Client: The target is a KTSC domain-containing protein from Burkholderiaceae.

Target sequence: MSKITEAEFSDAAKNNAIKHASVVRTDKGYLFVVELSWKEGLHTLYTFRNEPRTWASLDRMMNYFEKHDLNVSVITLQWKPKS

Starting antibody Fv: VH: EVQLVESGGGLVQPGGSLRLSCAASGFTFSDEDMNWVRQAPGKGLEWVGEIRNIYGGYTTHYAESVKGRFTISRDDSKNSLYLQMNSLKTEDTAVYYCARLIATAVGGPFEPKSRLPWGQGTTVTVSS VL: DIVMTQTPLSLSVTPGQPASISCKSSQSLLGYKGHYSLNWVLQKPGQSPQRLIYYLSKRDSGVPDRFSGSGSGTDFTLKISRVEAEDVGVYYCMQRVNGYTFGQGTKLEIK

Folding the sequences together gives this model.
Amino acid sequence: MSKITEAEFSDAAKNNAIKHASVVRTDKGYLFVVELSWKEGLHTLYTFRNEPRTWASLDRMMNYFEKHDLNVSVITLQWKPKS
Amino acid sequence: EVQLVESGGGLVQPGGSLRLSCAASGFTFSDEDMNWVRQAPGKGLEWVGEIRNIYGGYTTHYAESVKGRFTISRDDSKNSLYLQMNSLKTEDTAVYYCARLIATAVGGPFEPKSRLPWGQGTTVTVSS
Amino acid sequence: DIVMTQTPLSLSVTPGQPASISCKSSQSLLGYKGHYSLNWVLQKPGQSPQRLIYYLSKRDSGVPDRFSGSGSGTDFTLKISRVEAEDVGVYYCMQRVNGYTFGQGTKLEIK
Repeated sequence: MSKITEAEFSDAAKNNAIKHASVVRTDKGYLFVVELSWKEGLHTLYTFRNEPRTWASLDRMMNYFEKHDLNVSVITLQWKPKS
Repeated sequence: EVQLVESGGGLVQPGGSLRLSCAASGFTFSDEDMNWVRQAPGKGLEWVGEIRNIYGGYTTHYAESVKGRFTISRDDSKNSLYLQMNSLKTEDTAVYYCARLIATAVGGPFEPKSRLPWGQGTTVTVSS
Repeated sequence: DIVMTQTPLSLSVTPGQPASISCKSSQSLLGYKGHYSLNWVLQKPGQSPQRLIYYLSKRDSGVPDRFSGSGSGTDFTLKISRVEAEDVGVYYCMQRVNGYTFGQGTKLEIK
């Protein structure tokens, strides 16, 4: 998967350029994956340190989405059992 | 290597039904949107519909010309794409291609750096 | 539905000469930050189609740099700077703003 920075995501979210959004549960917490209207493929949200951004809780993720004005009608959650 | 192999084409009467299959290999099938595109004899390409990847919630979208008659489905455990065609018309006569029209993960360590090959197609003939 | 109209529908070119194919959409394909969801697909004789260009001007892997895409608004162009024998086939433009729609195709032949 490709990566998207927080600055890029914030600007895209405010401009309704996020086509689809997905939350993925991993061993390191929740990841955020988006489809963009101007770039091909799926993009994982990364920190400025070039690492996947993770959250410990869904509530913190929802607060983040609201802060950045994410305007999508559906956010999917991919729940995988821990192996 | 990436491969898409369509099957299930044949001759069918107007008003009949037919189910096409597409077997995929060489890429992470669940991560990709899949499409059906058709080409009538001597004519151009016509998009039939899509089914979104797992991140897109497997939602489907169809061209107006087939909406309500065609249903796209997928089985990621079998790397397979399907097209159920009902209430067939003579206008549905075409070669049907299974395709990725966009790529999800380019240049990853486990993703092939390939062009987006289409399948070779399967022929559907709707005739009395 | 967004209608895609190609001109010419057929063109015959001497090897080494340039070729230009026009595609017009029934509505603007302009998206976020000035990007366009306009692709070009080539179907060579006896072969399945394959993508050449995506997002207006980006060449797919292995596509020679003699192919270039450009345009704005509703008007788009595919140019081949020096046509080679291997370039024969039917070229389609395609939009991805709302579903997918192909142009009618432009058949490129060698004189």

Consultant: Every structure and outcome here comes from prediction, and none from measurement.

Client: With each chain numbered sequentially, the first trial puts phenylalanine in place of VL Tyr54, in the framework. What happens?

Consultant: Predicted affinity is about the same, so the starting design remains the current lead. The tyrosine only grazes target Glu40, which suggests its hydroxyl contributes little. The variant has no reliable structure to confirm this.

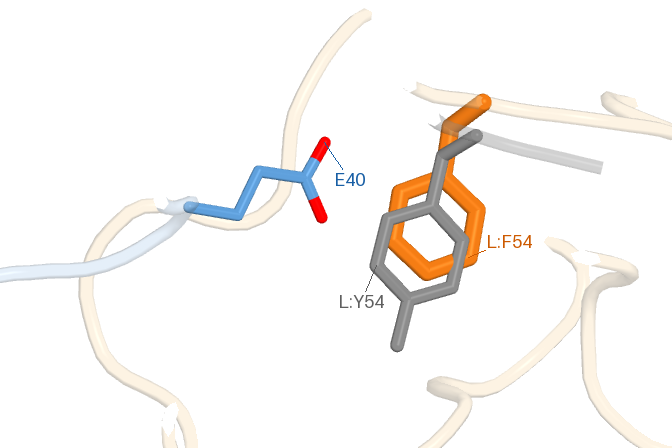
Phenylalanine in place of VL Tyr54 near target Glu40, with the old side chain gray, the new one orange and target residues blue. Only one of the repeated predictions is pictured each time, with dashes for its possible hydrogen bonds; the text counts only contacts that most of the models share.

Client: What about histidine in place of VH Ala103, in CDR-H3?

Consultant: It scores level with the current lead and is not kept. The alanine hydrogen-bonds through its backbone to target Glu40 and to the backbone of target Gly41. Such bonds could survive a change of side chain, though the histidine's placement is uncertain.

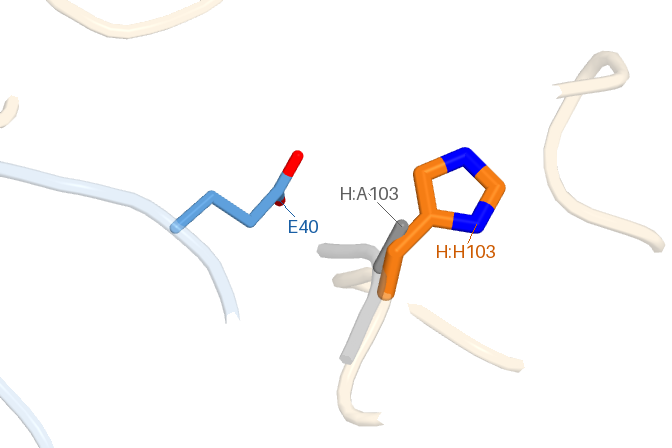
Histidine in place of VH Ala103, with target Glu40.

Client: And serine in place of VH Arg52, in CDR-H2?

Consultant: The predicted effect is neutral, and arginine stays. Its salt bridge to target Glu35 is lost, and serine merely brushes target His20. Meanwhile VL Tyr55 gains a hydrogen bond to the backbone of target Lys39. The bridge seems either dispensable or compensated in this design.

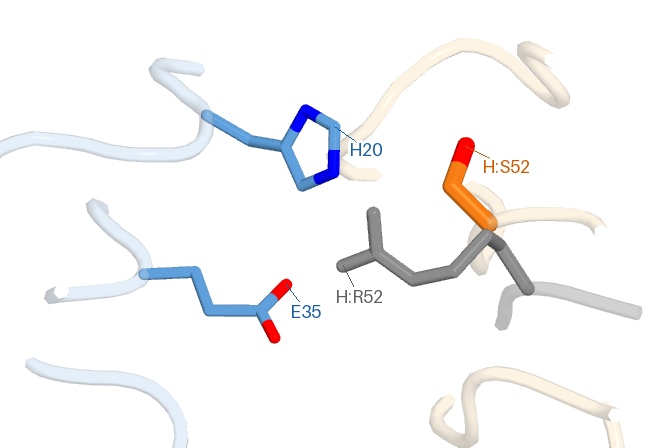
Serine in place of VH Arg52, with target His20 and Glu35.

Client: How does isoleucine in place of VH Tyr55, in CDR-H2, fare?

Consultant: It is predicted to destabilize the complex and is dropped. The tyrosine lies against target Met1, Ser22, Val24, Val33, Leu42 and Gln78, with backbone hydrogen bonds to target His20 and Thr76. The variant cannot be placed confidently, but a smaller, branched side chain probably covers less of that broad surface.

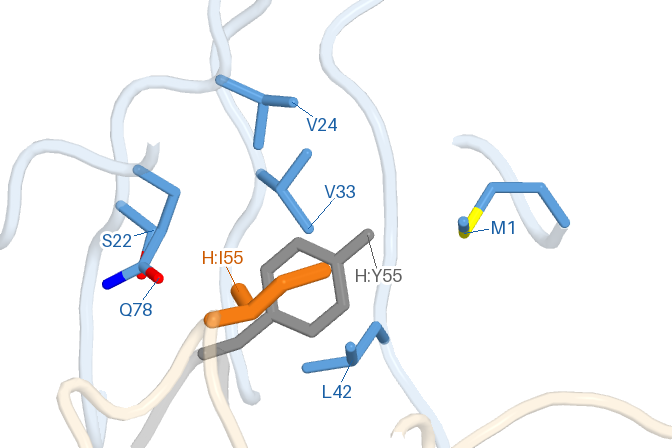
Isoleucine in place of VH Tyr55, with target Met1, Ser22, Val24, Val33, Leu42 and Gln78.

Client: What does aspartate in place of VH Ala103 do?

Consultant: Predicted affinity is lower, so alanine stays. No dependable structure shows what becomes of the backbone bonds to target Glu40 and Gly41. Since the larger histidine is tolerated, repulsion between aspartate and that glutamate is a likelier cause than size.

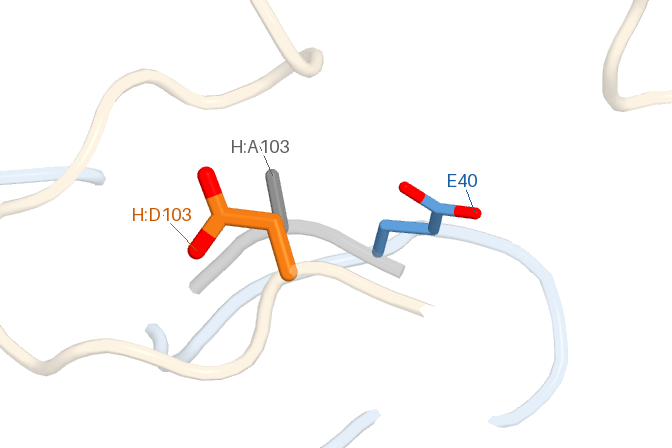
Aspartate in place of VH Ala103, with target Glu40.

Client: And glutamate in place of VH Asn53, in CDR-H2?

Consultant: That scores below the current lead and is set aside. The asparagine hardly reaches target Leu42, and the variant's binding geometry is unresolved, so the contacts do not explain the loss.

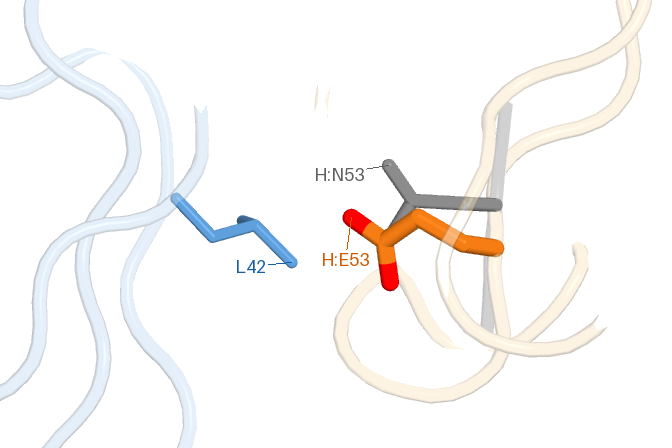
Glutamate in place of VH Asn53, with target Leu42.

Client: What comes of leucine in place of VL Tyr32, in CDR-L1?

Consultant: The predicted effect is negative, and tyrosine is retained. It hydrogen-bonds to target Asp11 and rests against target Ala12, Asn15, Ala17 and Trp38. Leucine's position is uncertain, but it has neither a hydroxyl nor a flat ring, so it plausibly suits this partly polar patch less well.

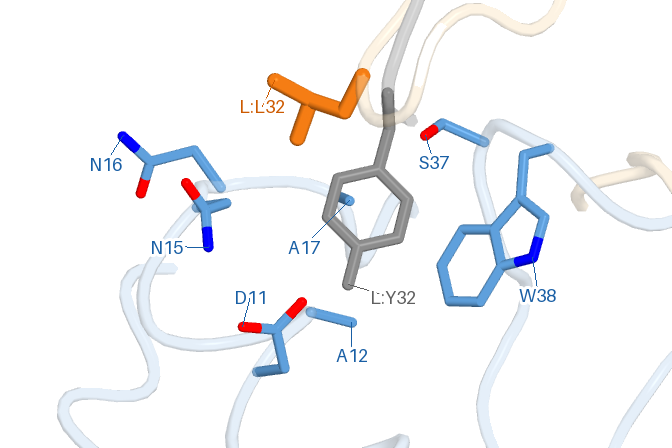
Leucine in place of VL Tyr32, overlaid on the earlier design's pose, with target Asp11, Ala12, Asn15, Ala17 and Trp38 among the residues drawn.

Client: How about leucine in place of VH Gly56, in CDR-H2?

Consultant: Predicted affinity is much higher, and this variant becomes the current lead. Glycine makes only glancing contact with target His20, whereas leucine packs against target His20, Glu35 and Leu42, all in strands. It probably fills unused space and buries nonpolar surface. That apparently outweighs the loss of VH Tyr55's contact with target Val33 and VH Ala103's backbone bond to target Glu40.

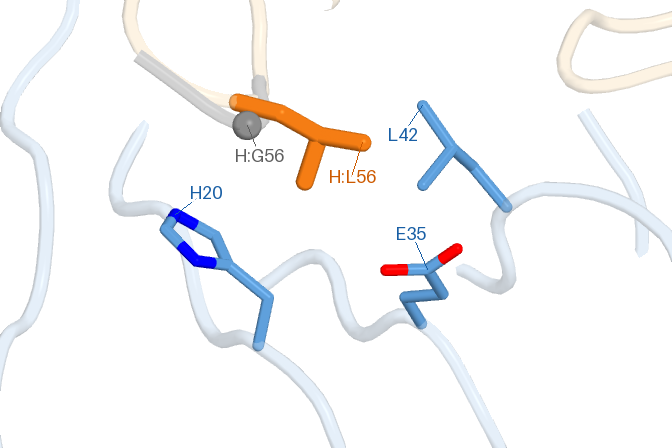
Leucine in place of VH Gly56, with target His20, Glu35 and Leu42.

Client: On that background, what does glycine in place of VH Pro109, in CDR-H3, do?

Consultant: It scores about the same, so proline stays. The proline has no consistent contact with the target. Glycine makes a backbone hydrogen bond to target Ser2, but VH Val106 loses its packing against target Met1, and the two changes may cancel.

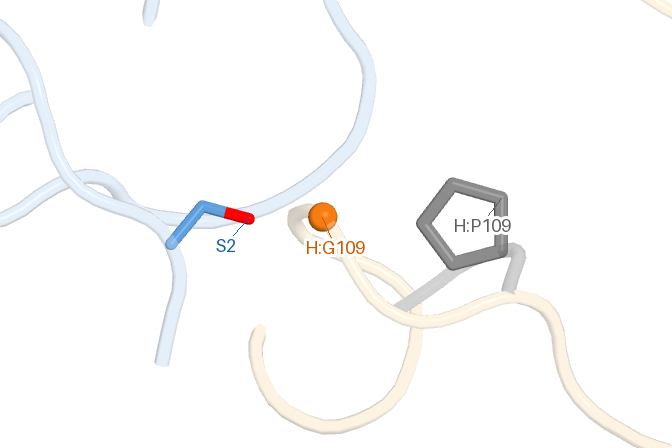
Glycine in place of VH Pro109, with target Ser2 and the old binder overlaid on the new pose.

Client: And glutamate in place of VL Tyr55, in CDR-L2?

Consultant: This substitution is predicted to stabilize the complex and joins VH Leu56 in the current lead. The tyrosine lies along target Trp38, Lys39 and Glu40. Glutamate keeps the packing against the lysine and hydrogen-bonds to the backbone of target Glu40. That bond may suit this loop better than a ring does. The lysine's positive charge could also help, although no salt bridge is modelled.

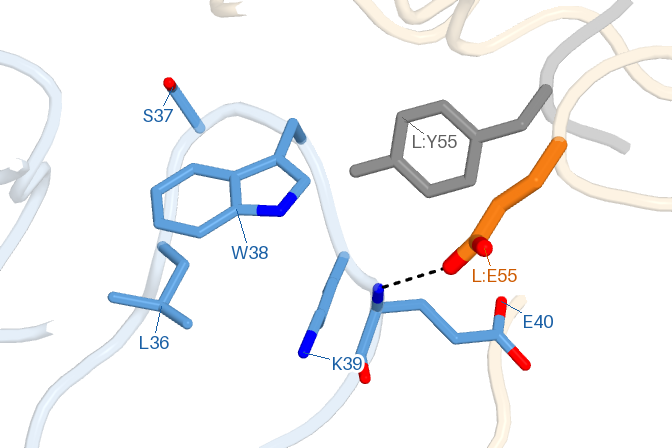
Glutamate in place of VL Tyr55, with target Leu36, Ser37, Trp38, Lys39 and Glu40.

Client: What happens with asparagine in place of VL Arg96, in CDR-L3?

Consultant: Predicted affinity is essentially unchanged, and the substitution is not carried forward. In the current lead, arginine packs against target Glu40 but sits near the like charge of target Lys19. Asparagine removes both features and only skims that lysine. Elsewhere, VH Ile54, Tyr55 and Ala103 gain contacts with target Lys80, Val33 and Glu40, respectively. The gains and losses appear to balance.

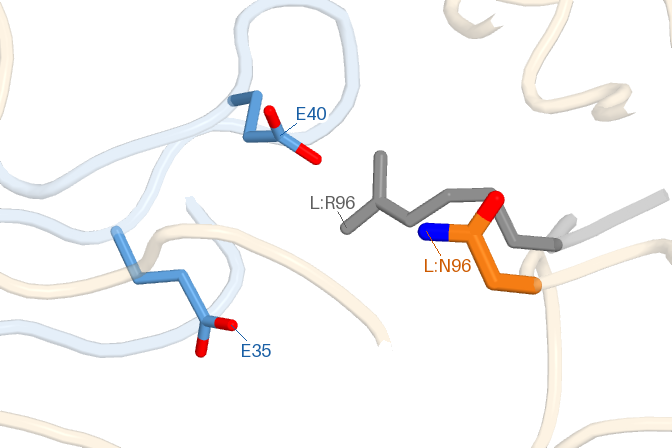
Asparagine in place of VL Arg96, with target Glu35 and Glu40.

Client: And arginine in place of VH Ala105, in CDR-H3?

Consultant: The predicted effect is negligible, so the current lead stands. Alanine sits against target Met1, which arginine scarcely contacts, and VL Tyr54 loses its packing against target Glu40. Neither contact seems decisive.

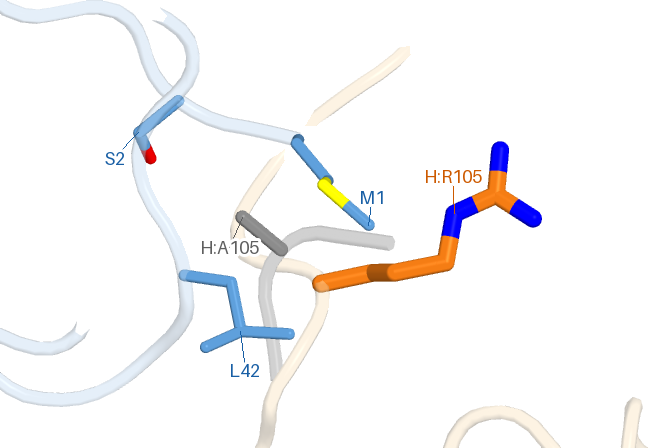
Arginine in place of VH Ala105, with target Met1, Ser2 and Leu42.

Client: How does the trial of tyrosine in place of VH Arg52 turn out?

Consultant: It scores below the current lead and is dropped. Tyrosine packs against target His20 and replaces the salt bridge to target Glu35 with a hydrogen bond. VH Tyr55 regains target Val33 and VH Leu56 adds a backbone bond to target His20, but VL Lys33 loses its salt bridge to target Asp11. The new contacts may not repay the lost charge pairs.

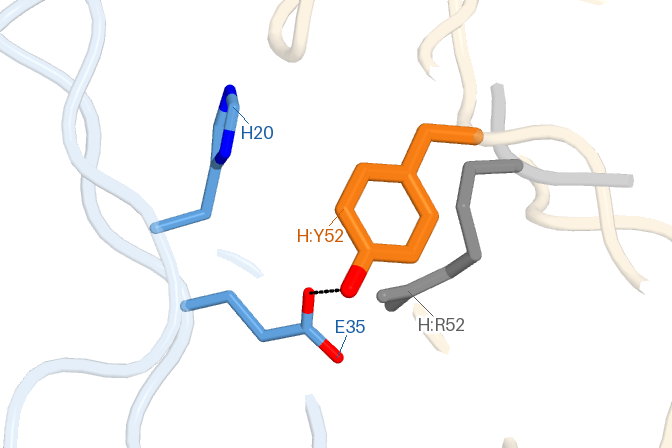
Tyrosine in place of VH Arg52, with target His20 and Glu35.

Client: What about methionine in place of VH Thr104, in CDR-H3?

Consultant: The predicted effect is positive, and methionine enters the current lead. Just before the change, threonine packs only against target Leu42. Methionine reaches target Glu35, Gly41 and Leu42, and restores a backbone-to-backbone hydrogen bond with that leucine seen in the starting design. VH Tyr55 also picks up contact with target Ser22. The longer, flexible side chain probably fits more fully against the patch that VH Leu56 also touches.

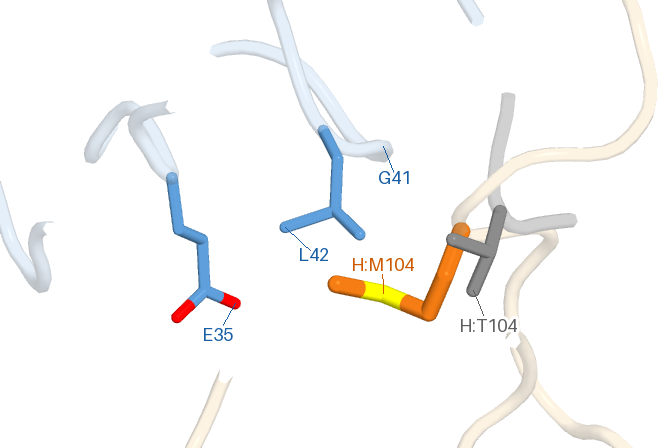
Methionine in place of VH Thr104, with target Glu35, Gly41 and Leu42.

Client: And leucine in place of VH Arg52?

Consultant: It is predicted to destabilize the complex, so arginine remains. Leucine rests on target His20 but cannot pair with target Glu35, and VH Tyr55 loses its packing against target Ser22 and Val24. Hydrogen bonds involving backbone appear from VH Ala103, VL Ser37 and VL Arg96 to target Glu40, Ser37 and Lys19, respectively, apparently without making up the difference.

Since serine is tolerated, losing the bridge may not be the whole explanation. Bulky uncharged residues against target His20 may disturb other contacts. Alternatively, the bridge may matter more in the later designs, where serine is untested.

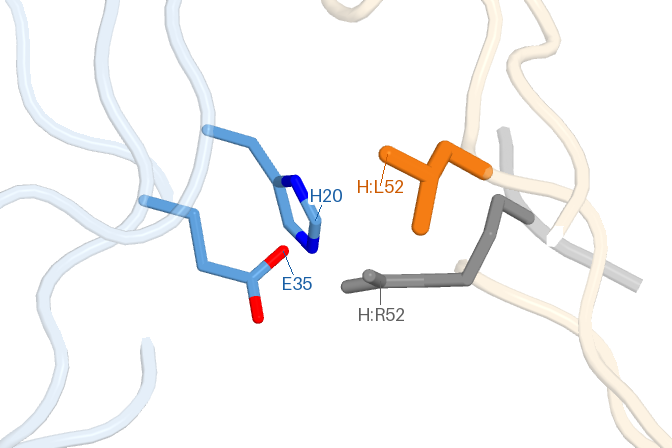
Leucine in place of VH Arg52, with target His20 and Glu35.

Client: Which design is best overall?

Consultant: It has leucine in place of VH Gly56, methionine in place of VH Thr104 and glutamate in place of VL Tyr55. It scores far above the start, and its interface is predicted with moderate confidence.

Its sequence is: VH: EVQLVESGGGLVQPGGSLRLSCAASGFTFSDEDMNWVRQAPGKGLEWVGEIRNIYLGYTTHYAESVKGRFTISRDDSKNSLYLQMNSLKTEDTAVYYCARLIAMAVGGPFEPKSRLPWGQGTTVTVSS VL: DIVMTQTPLSLSVTPGQPASISCKSSQSLLGYKGHYSLNWVLQKPGQSPQRLIYELSKRDSGVPDRFSGSGSGTDFTLKISRVEAEDVGVYYCMQRVNGYTFGQGTKLEIK

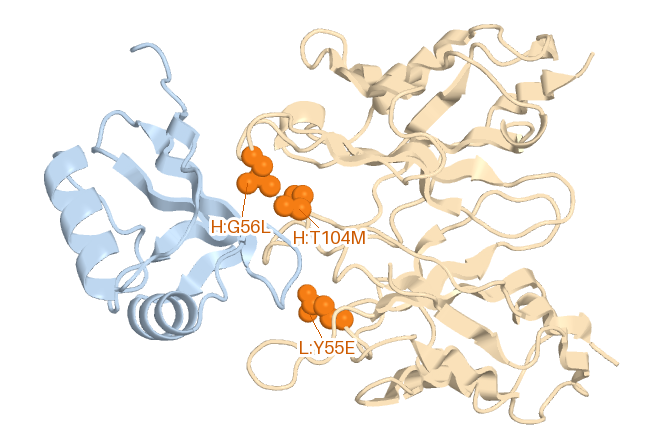
The whole final complex, with the target pale blue, the binder pale orange and the side chains that differ from the start as orange spheres.

Client: So what does this target want from a binder?

Consultant: The predictions favor hydrophobic side chains around target Leu42: leucine at VH 56, which also reaches target His20, and methionine at VH 104, which also reaches target Glu35 and Gly41. They favor tyrosine at VH 55, across the target's strands, and at VL 32, by target Asp11 and Trp38. The aliphatic replacement tried at each scores lower.

At the target loop containing Lys39 and Glu40, they prefer a hydrogen-bonding glutamate to tyrosine at VL 55. The modelled interface also has backbone bonds from VH Ala103 and Met104 to target Gly41 and Leu42. Salt bridges link VH Arg52 to target Glu35, VL Lys33 to target Asp11, and both VH Lys113 and VL Arg51 to target Glu40, though only the first is probed directly.

The predictions argue against acidic residues at VH 53 and VH 103, and against bulky uncharged residues at VH 52.